The target is a DUF4440 domain-containing protein from Brevundimonas, and the sequence studied may represent a single domain of it. Its binding site joins a proline-rich loop near the N-terminus to a second surface formed by a strand, a short helix and their adjoining loops.

Target sequence: MSLAALTAVALLAAPPELQAAPFPTPPQALPAPATAGQCRPDPASAETPEALARRFHDIAFQQDIEAMAALLAPGAVLLNAHDDFRMSDTDFLSLLGVGRAGRTEIVQTLTSGAAAVLRERTATGGEILLVVQTDGGCVTGVTSFYD

Starting design, a 67-residue minibinder: MTLKEGFIEHVELYDENFDRLNEYYSKGRVSKREYEAMNKSLKEEVEEMLEEFGELFKEAAKKGLLN

Structure prediction before any mutation:
Amino acid sequence: MSLAALTAVALLAAPPELQAAPFPTPPQALPAPATAGQCRPDPASAETPEALARRFHDIAFQQDIEAMAALLAPGAVLLNAHDDFRMSDTDFLSLLGVGRAGRTEIVQTLTSGAAAVLRERTATGGEILLVVQTDGGCVTGVTSFYD
Amino acid sequence: MTLKEGFIEHVELYDENFDRLNEYYSKGRVSKREYEAMNKSLKEEVEEMLEEFGELFKEAAKKGLLN
Repeated sequence: MSLAALTAVALLAAPPELQAAPFPTPPQALPAPATAGQCRPDPASAETPEALARRFHDIAFQQDIEAMAALLAPGAVLLNAHDDFRMSDTDFLSLLGVGRAGRTEIVQTLTSGAAAVLRERTATGGEILLVVQTDGGCVTGVTSFYD
Repeated sequence: MTLKEGFIEHVELYDENFDRLNEYYSKGRVSKREYEAMNKSLKEEVEEMLEEFGELFKEAAKKGLLN
């Protein structure tokens, strides 16, 4: 029996779990439940309602909680008009990172006063209307309609 | 971070997501429609995560047998 045979047996016993490996990226940690909108309305803001509505759409798809908190005024209301269901800014932000956002395409925009309307198409061909209410560069409300 | 530690971290974060979603639904702070969509998405993400880690664990075991 050779020393080489004994050495080879010892090397085969090394545990594999000690090797470094790249991991999938974990889901984003959820924010504290009291995270609120932080956008302070500024009457001198030059941002249009359409620009703010498009930013809401993009940030919502990106699920970027910090960017969304910076866009929403404190106490903004998110209303699902189909289900007559209201979500506070804190509830919306608390759940924004949960799951994967569905991609939609903006196919039409309209502006009326401090509000903008986005007509959106889902990946399955469904339609959504978002009415985005704004004040001084902040989003103050979003109402969704879908069929 | 080890492979086992990375897997445990993923499981813990998904558990937090399900727990928050379930709490908010039970308290009427998310609609049934939104709950169902989020719950389905989380389940699909967990299935994908289990497949990815399954392959990583198989690869690590194969390398350990060759070391």

All structures and binding outcomes described here are computed rather than measured. The binder lays two helices and their connecting loop against the site. Each mutant is made from, and compared with, the best design so far, termed the template. Mutations are always in the binder, and target residues are identified as such.

Predicted engagement of the target by Y14→L/R29→F wanes sharply. In the template, Y14 of the first helix rests on target P27, and R29 of the connecting loop forms a salt bridge with target D91. The mutant cannot be placed reliably, perhaps because leucine covers less of the proline and phenylalanine offers the aspartate no charge.

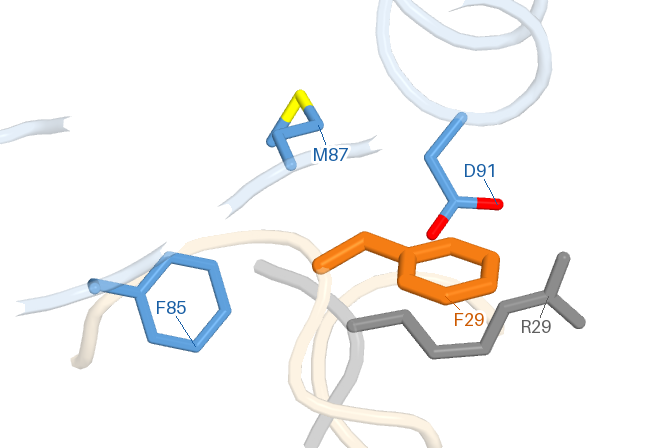
R29→F on the template's pose near target F85, M87 and D91, with the old side chain gray, the new one orange and target residues blue. Each close-up shows one of several predicted models, with close polar atoms joined by dashes; the text counts only contacts that most of the models share.

Within the binder, L13→T/L56→F greatly decreases predicted affinity. T13 still meets target P27, while F56, in the second helix, lies against target F23 and P24 where leucine made only glancing contact. These contacts do not explain the loss.

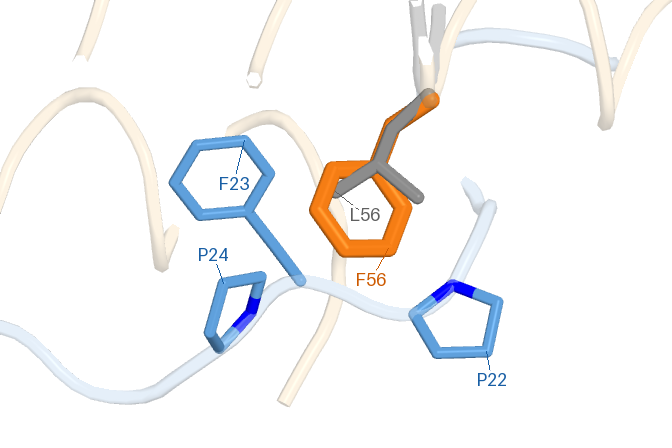
L56→F beside target P22, F23 and P24, with the template superposed on the mutant's pose.

By the model's reckoning, R29→K/N67→W is a weaker binder than the template. Lysine preserves the salt bridge to target D91, and the terminal residue makes no lasting contact before or after. The cause is unclear, although conserving the charge evidently does not guarantee an equivalent design.

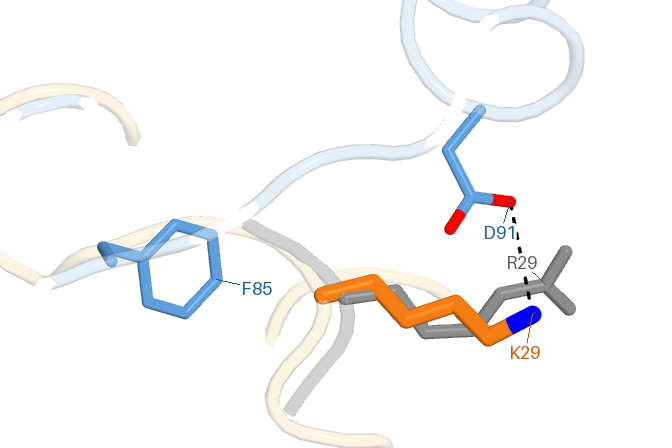
R29→K beside target F85 and D91.

The computed binding outcome for Y24→W/G28→Q is a large loss. Y24 lies across target D91, S94 and L95 and hydrogen-bonds to the serine, while G28 skims target F85. No dependable pose emerges. Tryptophan lacks the tyrosine hydroxyl, and replacing glycine may strain the loop.

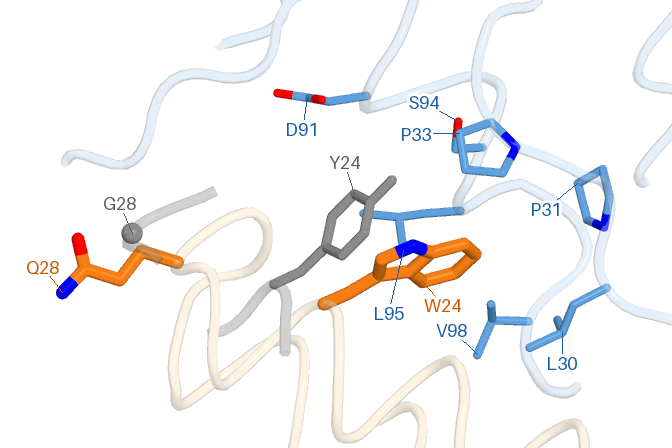
Y24→W/G28→Q near target D91, S94 and L95.

Modelled engagement by R33→Y/M38→R intensifies. Position 33 exchanges a salt bridge with target D83 for packing against target Y146. Further along the second helix, M38 simply rested on target V98, whereas R38 lies against target L95 and hydrogen-bonds to the backbone of L95 and V98. Arginine plausibly suits the carbonyls exposed where the target helix ends, though neither mutation is tested alone. Both enter the template.

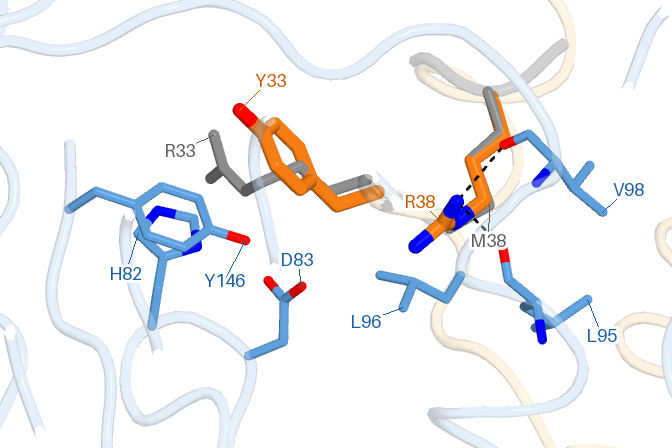
R33→Y/M38→R among target D83, L95, V98 and Y146.

The N17→H/E34→S change increases predicted affinity. H17, in the first helix, keeps the asparagine's contact with target L30, reaches target V98 and hydrogen-bonds to the backbone of target Q28. Position 34 gives up only a marginal contact with target M87. The imidazole, able both to pack and to hydrogen-bond, is the likelier contributor, and both mutations are carried forward.

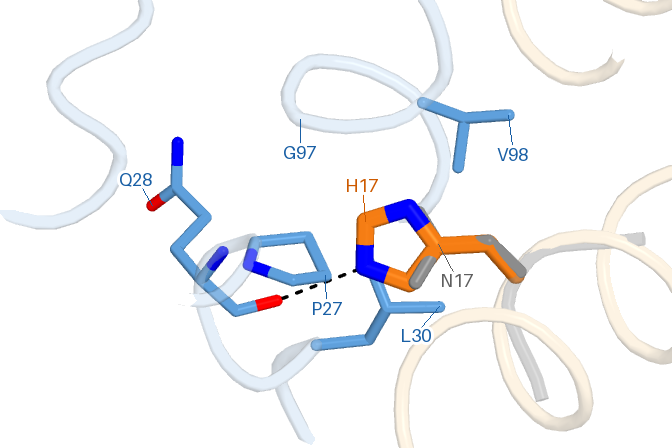
N17→H beside target Q28, L30 and V98.

The model judges S31→T/E45→Q a weaker binder than this new template. In the loop, T31 still touches target F85 but lacks the serine's hydrogen bond to target D83. In the second helix, E45 lay against target R100 and hydrogen-bonded to its backbone, whereas Q45 scarcely reaches it. Either lost bond could account for the decline.

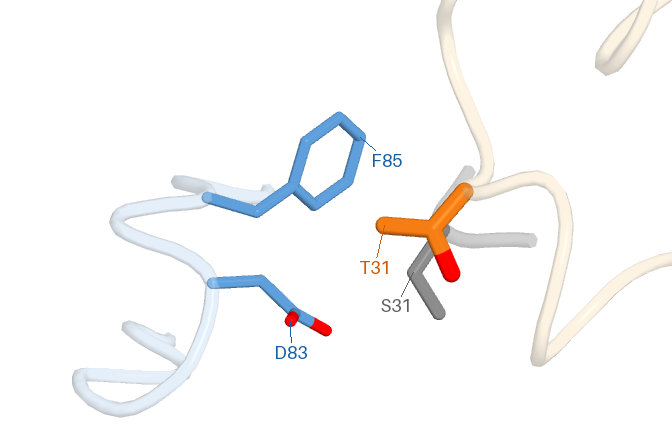
S31→T beside target D83 and F85.

For V30→A/F53→L, the predicted outcome is a heavy loss of binding, with no credible pose. V30 covers target L95, and F53 covers target F23 and P24. Shortening both side chains probably removes hydrophobic support at opposite ends of the interface.

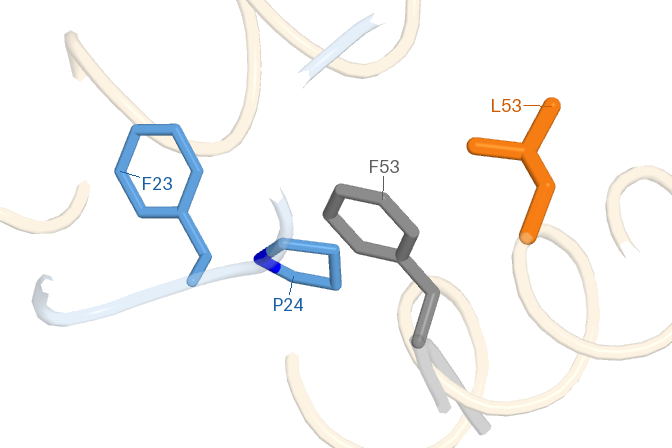
F53→L on the template's pose near target F23 and P24.

Computed engagement by R29→A/V30→A falls steeply, again without a reliable placement. Alanines cannot supply the salt bridge to target D91 and offer little surface to target L95. The recurrence of V30→A casts suspicion on that mutation without isolating it.

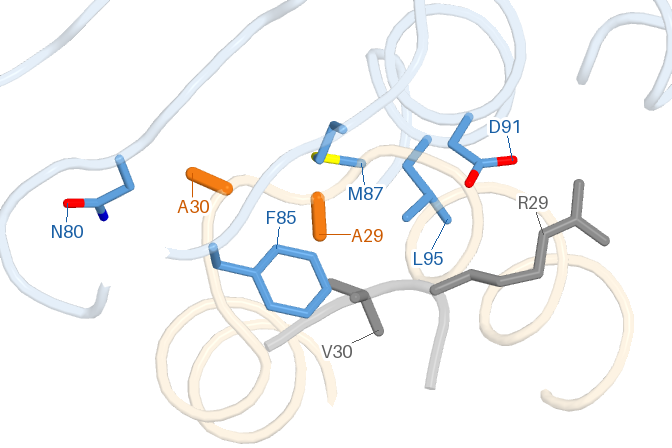
R29→A/V30→A on the template's pose near target M87, D91 and L95.

The L21→M/R29→K mutations greatly lower predicted affinity and leave the pose unresolved. L21, in the first helix, normally sits against target V98. Because K29 still paired with target D91 in an earlier background, the flexible methionine may be the larger problem, fitting the valine less well than branched leucine.

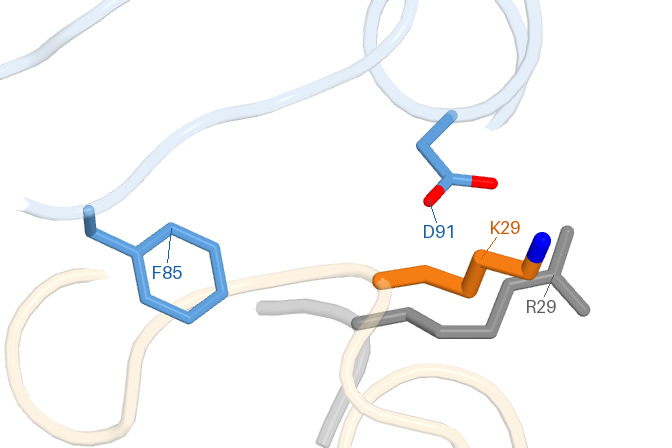
R29→K on the template's pose near target F85 and D91.

By the model's estimate, H17→F/E45→D binds far more weakly than the template. F17 packs against target P27 and L30 but leaves target V98 and cannot hydrogen-bond to target Q28. The shorter D45 trades its backbone hydrogen bond for a salt bridge with target R100, while binder E48 loses its own bridge to that arginine. The new charge pair thus appears to displace an existing one.

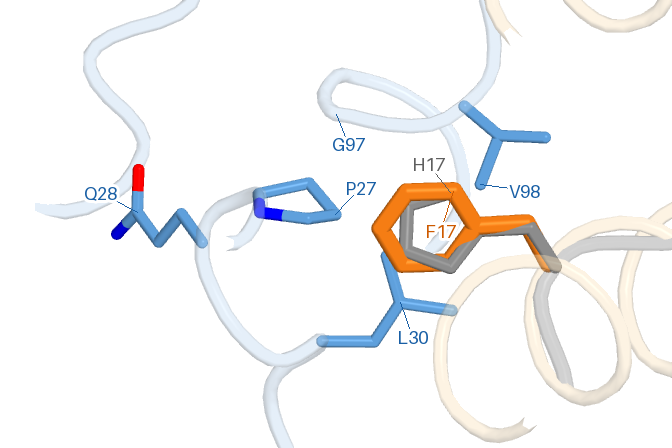
H17→F near target P27, Q28, L30 and V98, with the template superposed on the mutant's pose.

The modelled binding outcome for E9→A/Y33→Q is a large loss. Position 9, in the first helix, makes no persistent contact either way. Y33 only grazes target D83 in this template, whereas Q33 settles on target F85. The binder shifts, separating L21 from target V98 and R20 from target S94, which may outweigh the new contact.

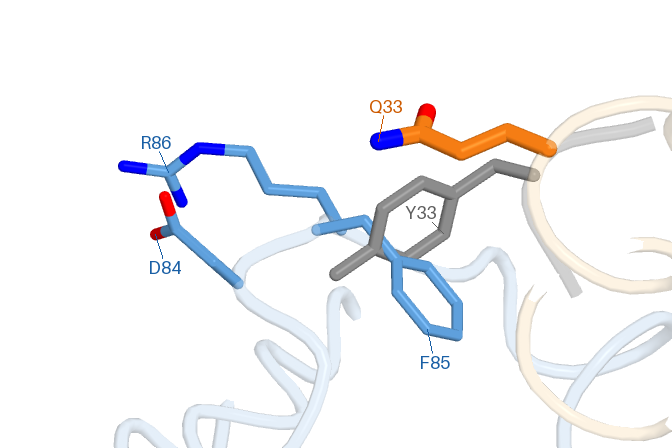
Y33→Q near target D84, F85 and R86, with the template superposed on the mutant's pose.

Predicted engagement by E9→T/R20→Q wanes. Position 9 again contributes no stable contact. R20, in the first helix, lies along target L30 and hydrogen-bonds to the backbone of target P31 and S94, linking the two parts of the site. Glutamine retains only the packing, presumably lacking the reach to span them.

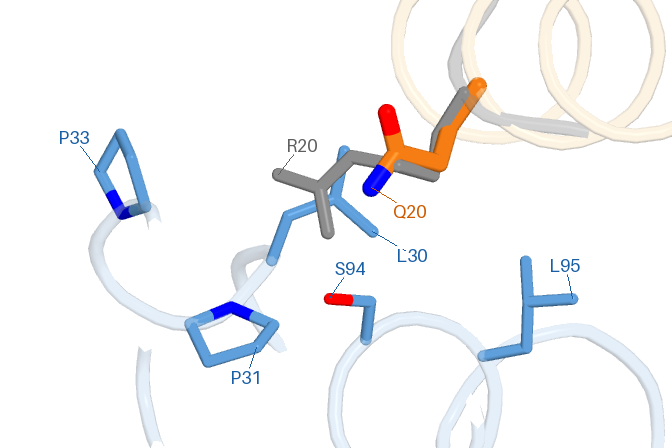
R20→Q beside target L30, P31 and S94.

Within the binder, E9→R/R20→D sharply decreases computed affinity, and no trustworthy pose is found. Aspartate is short and would present negative charge to the target carbonyls that R20 bonds with, a likely mismatch. A contribution from R9 cannot be excluded.

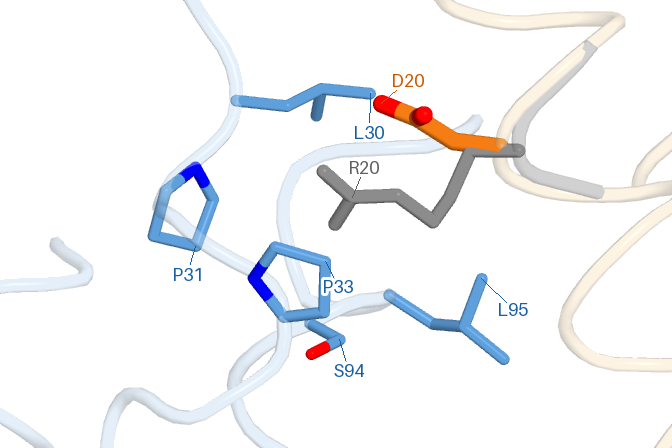
R20→D on the template's pose near target L30, P31 and S94.

The model rates E45→L/E52→L a much weaker binder than the template and cannot position it with confidence. Leucine cannot reproduce the hydrogen bond from E45 to target R100. Although E52 lies against nonpolar target P24, the added hydrophobicity apparently offers no compensation.

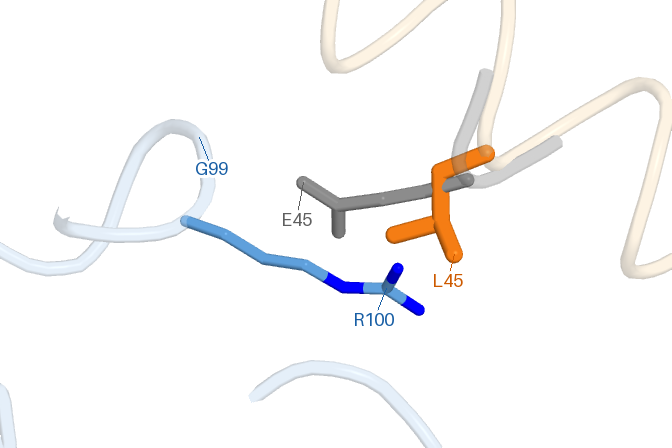
E45→L on the template's pose near target G99 and R100.

For R20→M/E45→D, the predicted result is a large loss of binding. Methionine keeps the contact with target L30 but forfeits the backbone hydrogen bonds, and D45 again substitutes a salt bridge for its hydrogen bond to target R100. The pose shifts, drawing L21 off target V98. Packing alone seems insufficient at position 20, although D45 may share responsibility.

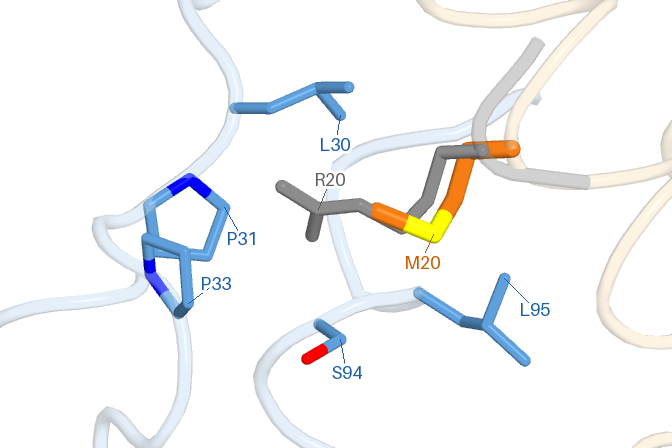
R20→M beside target L30, P31 and S94.

Modelled engagement by L21→H/E48→R wanes greatly, leaving no reliable pose. Histidine brings polarity to the hydrophobic contact with target V98, and R48 would replace a salt bridge to target R100 with repulsion. Either could be disruptive.

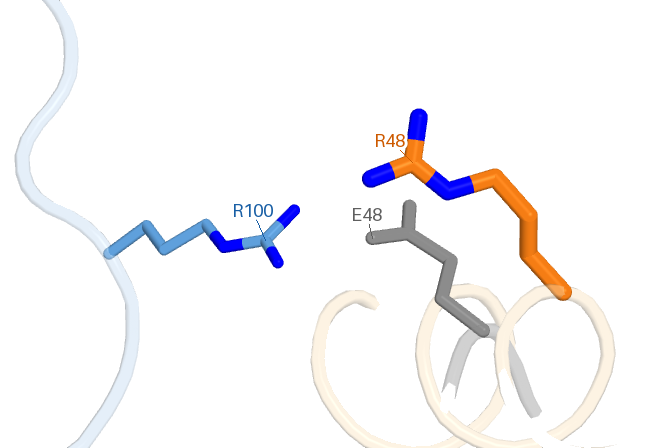
E48→R on the template's pose near target R100.

The best design is therefore the template carrying N17→H/R33→Y/E34→S/M38→R. It is predicted to bind far better than the starting design, with a confidently modelled interface.

Final sequence: MTLKEGFIEHVELYDEHFDRLNEYYSKGRVSKYSYEARNKSLKEEVEEMLEEFGELFKEAAKKGLLN

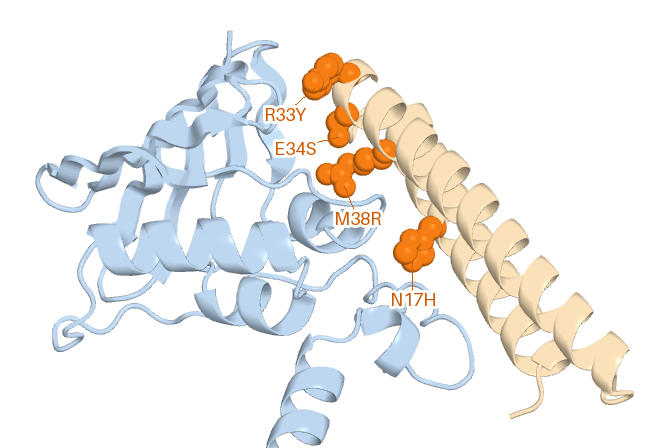
The final complex, with the target pale blue, the binder pale orange and side chains that differ from the start as orange spheres.

Because mutations come in pairs, preferences at individual positions remain inferences. The predictions favor side chains that pack against this target while hydrogen-bonding to its exposed backbone: histidine at binder position 17 for target Q28, arginine at 20 for target P31 and S94, arginine at 38 for target L95 and V98, and glutamate at 45 for target R100. Around these, they favor binder Y24 and S31 as hydrogen-bonding partners for target S94 and D83, and R29 and E48 as counter-charges to target D91 and R100. Binder L21 and V30 supply branched hydrophobic contacts to target V98 and L95, while L13, Y14 and F53 cover the proline-rich loop.

The predictions disfavor shrinking these hydrophobic residues, removing or reversing the paired charges, and trading backbone hydrogen bonds for packing or an alternative salt bridge. Even conservative replacements, such as lysine at 29 or aspartate at 45, occur only in mutants expected to bind more weakly.